Interviewer: The target is a putative intracellular protease/amidase.

Target sequence: MSPRALFVLTSHGVLGDTGTPTGFHLGETVEPWRALRAAGVVVDFASPLGGRPPMIGSEPGHADFLAHADGGGKVRATIPVADAEPTDYAAVYFVGGHGAMWDFPDNAAIQHLTRSVHERGGVVAAICHGQAALVNTTLVDGTNLVAGKHLTAFSHEAEHTRGLTDVVPFPLQRTLEARGAVYSGAPDKAPHTVVDGRLITGQNPASAPGLALRLAAAITG

Starting minibinder: RKEELEKAFEKIFEKFMKSEGFKKLDEEEQVRLFWSAVEEQDKFSLEEIKFLVKLLKKRLKKM

Designer: All structures and changes in binding here are computed, not measured.

Interviewer: The first trial is F34Y, in the binder's second helix. What does the added hydroxyl do?

Designer: F34 has no steady contact with the target, and predicted binding is about the same. Tyrosine makes none either, which probably explains the tolerance. We keep F34.

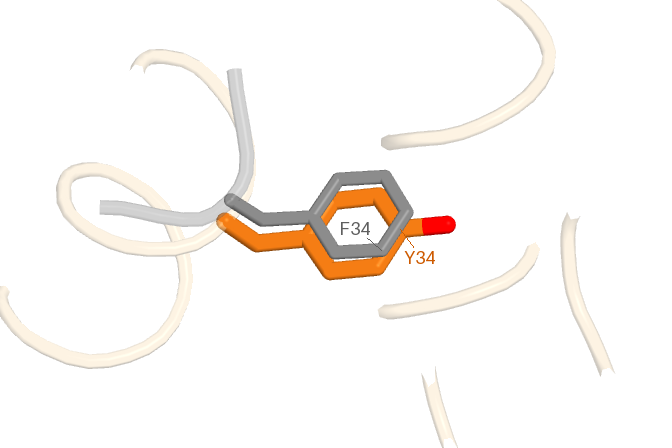
F34Y, with no target residue near enough to draw; close-ups show old side chains in gray, new ones in orange and target residues in blue. Here and below, any dashes link polar atoms that lie close in one sampled model; a bond that most other predictions lack is treated as absent in the text.

Interviewer: And L25Q?

Designer: This loop leucine rests against the target's A63 and L66. The variant is predicted to bind more weakly, and cannot be placed reliably on the target. A polar amide probably suits that hydrophobic patch poorly, so leucine stays.

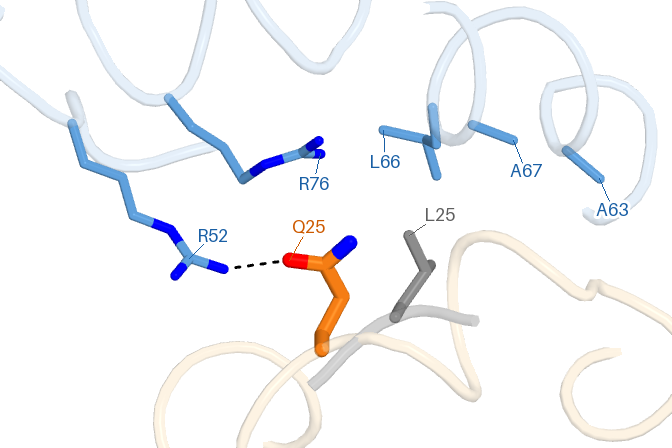
L25Q beside target residues A63, L66 and A67.

Interviewer: What about S19K+S36V?

Designer: The binder's S19 hydrogen-bonds to target D64, while S36 lies against target I56 and S58 and bonds to the backbone of G57 and S58. The predicted effect is negative, with no dependable binding arrangement. Both small hydroxyl side chains disappear, and either loss could matter. We keep the serines.

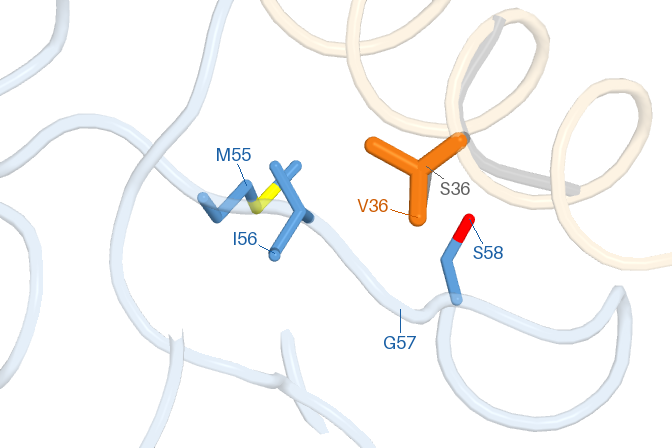
S36V laid onto the parent's pose, with target residues M55 to S58.

Interviewer: Does K24Q make a difference?

Designer: K24, in the binder's loop, has no lasting target contact. Predicted binding is essentially unchanged. Glutamine also stays clear, and although some contacts shift elsewhere, the parent sequence stands.

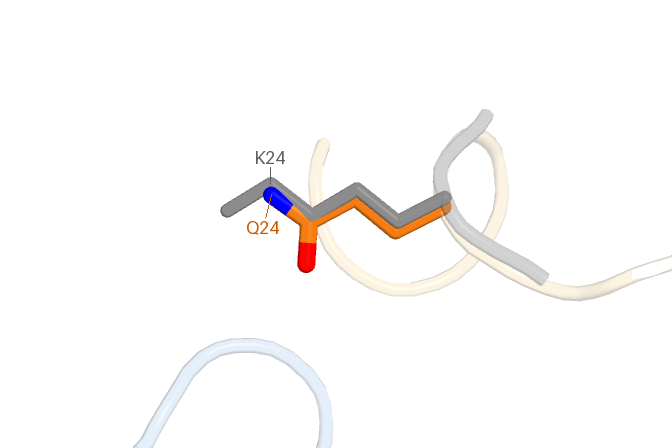
K24Q, with the old binder laid onto the new pose and no target residue within drawing range.

Interviewer: Next is D26N+E29P+S36D.

Designer: The binder's D26 forms a salt bridge with target R52, E29 pairs with both R52 and R76, and S36 bonds to the target's G57–S58 backbone. This variant is predicted to bind more weakly and is dropped. Its pose is uncertain. Removing the arginines' acidic partners, putting proline in a helix and charging position 36 are all plausible causes.

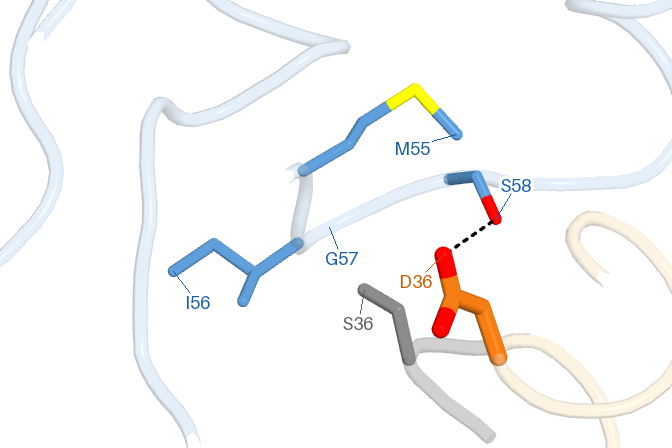
S36D beside target residues M55 to S58.

Interviewer: What does E29D do alone?

Designer: E29 lies along the target's R52 and R76 and forms salt bridges with them. The predicted effect is neutral. Aspartate no longer packs against them but keeps the salt bridges, suggesting that charge matters more than length. The parent sequence retains glutamate.

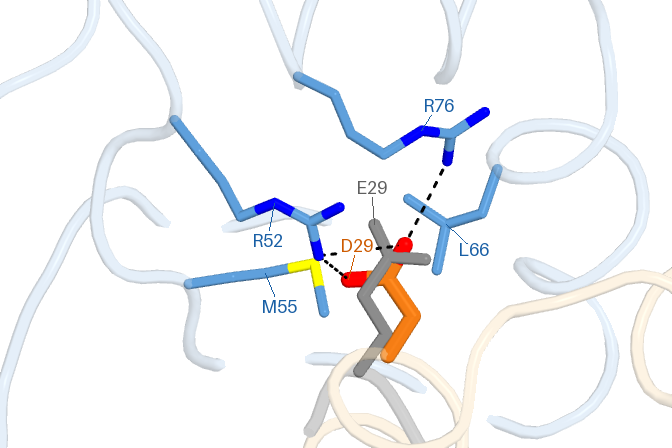
E29D with target residues R52, M55, L66 and R76.

Interviewer: How about R32N+F34L?

Designer: Both are in the binder's second helix. R32 only grazes the target around P21 and M55, and F34 has no steady contact. The pair is predicted to bind more weakly, without a trustworthy pose, and is discarded. Those sparse contacts don't explain the result.

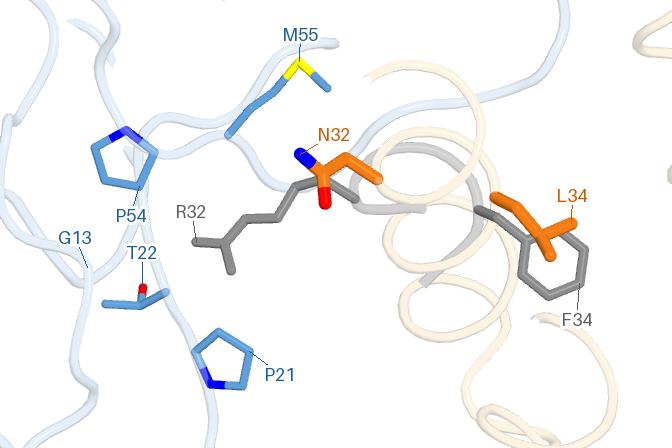
R32N+F34L with target residues including P21, T22, P54 and M55.

Interviewer: And F16W+D26G+E29M?

Designer: F16, in the binder's first helix, rests on target P60, while D26 and E29 face the target's arginines. The predicted effect is negative, and no clear docking emerges. Lost salt bridges may be responsible, but so may the bulkier ring or the flexible glycine. None is kept.

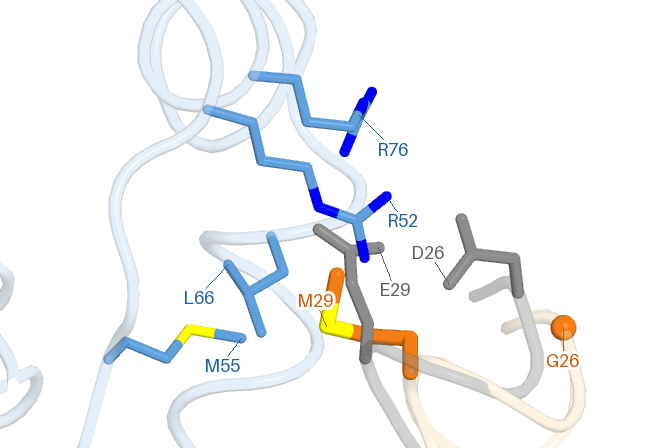
E29M and D26G with target residues R52, M55, L66 and R76.

Interviewer: What happens with S19T?

Designer: That is the loop serine bonded to target D64. With threonine, the design is predicted to bind much more tightly, and it becomes the parent sequence. T19 itself only brushes target P60, G61, A63 and D64. However, the binder's E20 backbone now bonds to D64, K24 meets target A67, and S36 gains a hydrogen bond to target S58. The branched side chain may settle the loop into a better-fitting shape.

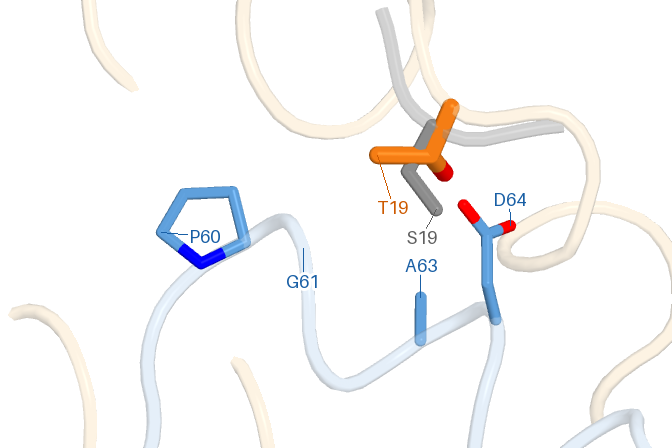
S19T beside target residues P60, G61, A63 and D64.

Interviewer: From there, what about F16H+E29D?

Designer: F16 sits on target P60, and E29 pairs with target R52 and R76. The predicted effect is strongly negative, so we keep neither. H16 still touches P60 and D29 keeps the salt bridges, but the binder's E20, F22 and K24 lose their hold on target D64, A63 and A67. Since E29D was neutral earlier, I suspect the more polar histidine, though it isn't tested alone.

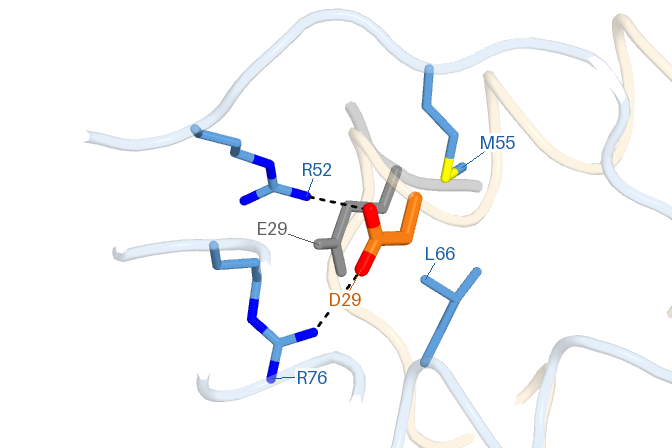
E29D with target residues R52, M55, L66 and R76.

Interviewer: Then S36I+E40D?

Designer: S36 hydrogen-bonds to the target's G57–S58 stretch, and E40, a turn further along the binder's helix, lightly touches target H25, G57 and S58. This one is predicted to bind more weakly and is set aside. I36 lies against target M55 through S58 without those bonds, and D40 falls short of H25. Losing the hydroxyl is a plausible cause, though the shorter acid may contribute.

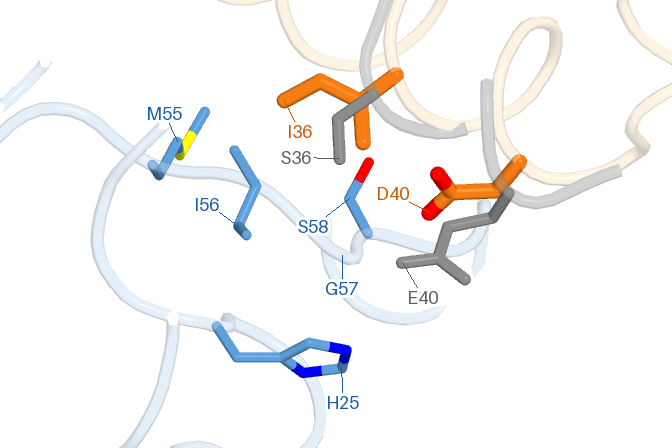
S36I+E40D with target residues H25 and M55 to S58.

Interviewer: What comes of I12L+D42E?

Designer: Neither I12, in the binder's first helix, nor D42, in a loop, holds a steady target contact. The predicted effect is positive, and both enter the parent sequence. L12 reaches target P60, and E42 forms a salt bridge with target K189. The binder's F16 also meets target E59, and E40 bonds to target H25. Leucine's different branching and glutamate's extra length could each help.

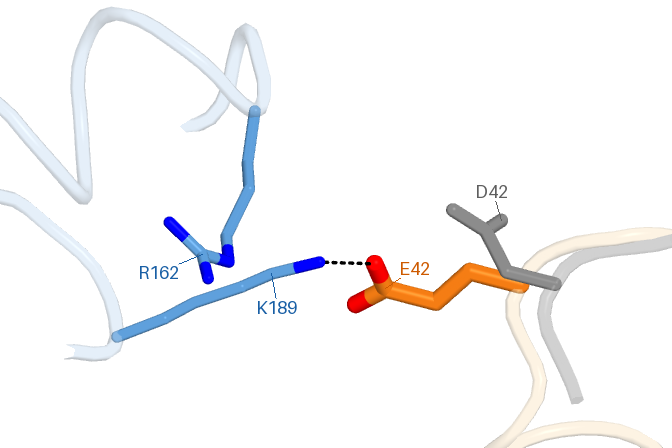
D42E with target residues R162 and K189.

Interviewer: And T19N+E29Y?

Designer: In this parent sequence, T19 rests on target P60, and E29 still pairs with target R52 and R76. The variant is predicted to bind far more weakly, so both changes are dropped. N19 bonds to the P60 backbone, and Y29 lies against target R52, L66 and R76 without salt bridges. The binder's L12 loses P60, and E20 loses target D64. Either the missing charge or a disturbed loop could account for it.

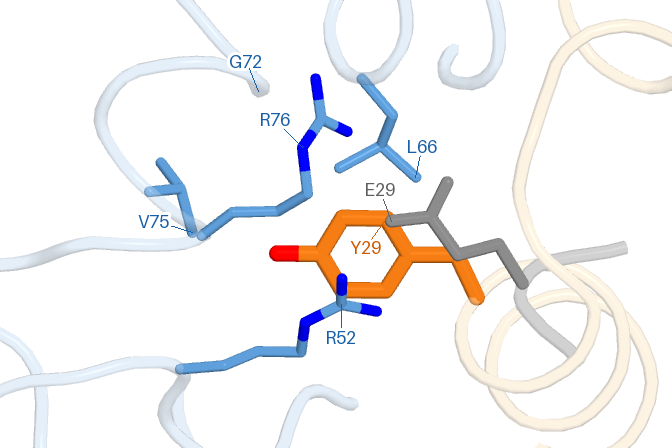
E29Y with target residues including R52, L66 and R76.

Interviewer: What about Q30R+W35E+K62E?

Designer: Q30 and W35 are in the binder's second helix and K62 in its third. None now touches the target steadily, although W35 initially rested on target P21. Together the changes are predicted to give tighter binding, and all are carried forward. The new residues make no steady contacts either, so the interface doesn't explain the gain. Overall charge or helix stability might.

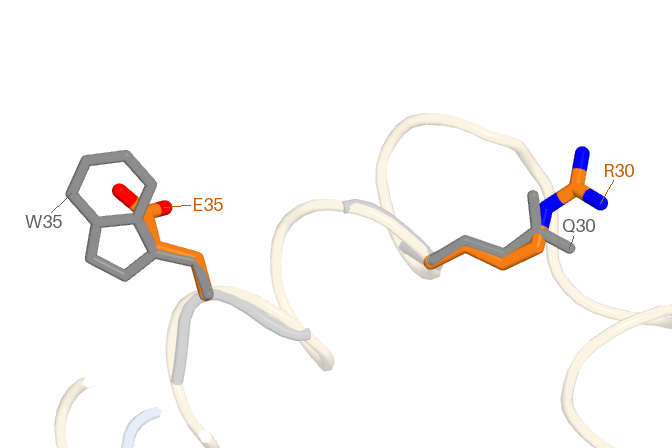
W35E and Q30R, with no target residue close enough to draw.

Interviewer: And K2E+F44Y+F51Y?

Designer: These lie in the binder's first helix, a loop and the third helix, all without steady target contact. Predicted binding stays about level. The replacements also remain off the interface, which probably explains it, and the parent sequence is unchanged.

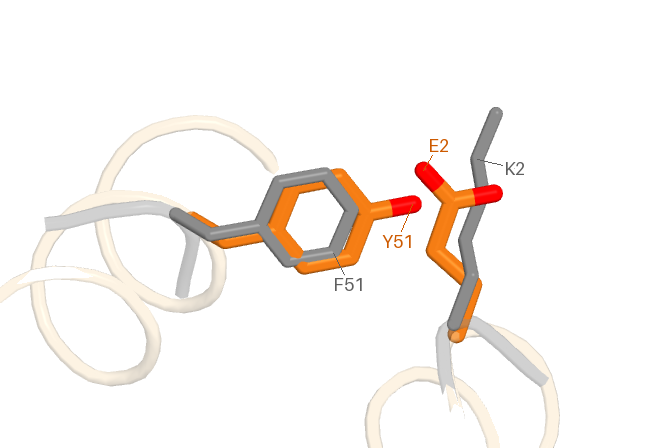
K2E and F51Y, with no target residue nearby to draw.

Interviewer: Which design comes out best overall?

Designer: The one carrying I12L+S19T+Q30R+W35E+D42E+K62E. It is predicted to bind far more tightly than the start, with a confidently modelled interface.

Final sequence: RKEELEKAFEKLFEKFMKTEGFKKLDEEERVRLFESAVEEQEKFSLEEIKFLVKLLKKRLKEM

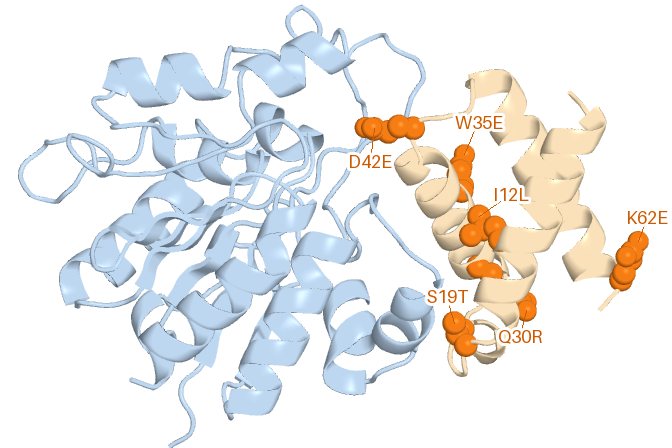
The final complex, with the target pale blue, the binder pale orange and side chains that differ from the start as orange spheres.

Interviewer: So what does this target want from a binder?

Designer: The predictions favor hydrophobic cover for target P60, supplied by the binder's L12 and F16, with K15 and T19 alongside. Threonine at 19 is the clearest single gain, and the backbone of the following E20 and G21 bonds to target D64. The target's A63 and L66 patch suits nonpolar side chains, here F22, L25 and L33.

Along the second helix, the predictions favor an acid at binder position 29 for target R52 and R76, and a small serine at 36 to bond with target S58. Beyond that, glutamate at 40 reaches target H25, and glutamate at 42 pairs with target R162 and K189.

They argue against glutamine at binder position 25. With less certainty, because those changes came in groups, they also argue against removing the charge at 29, enlarging 36, or replacing F16 or R32.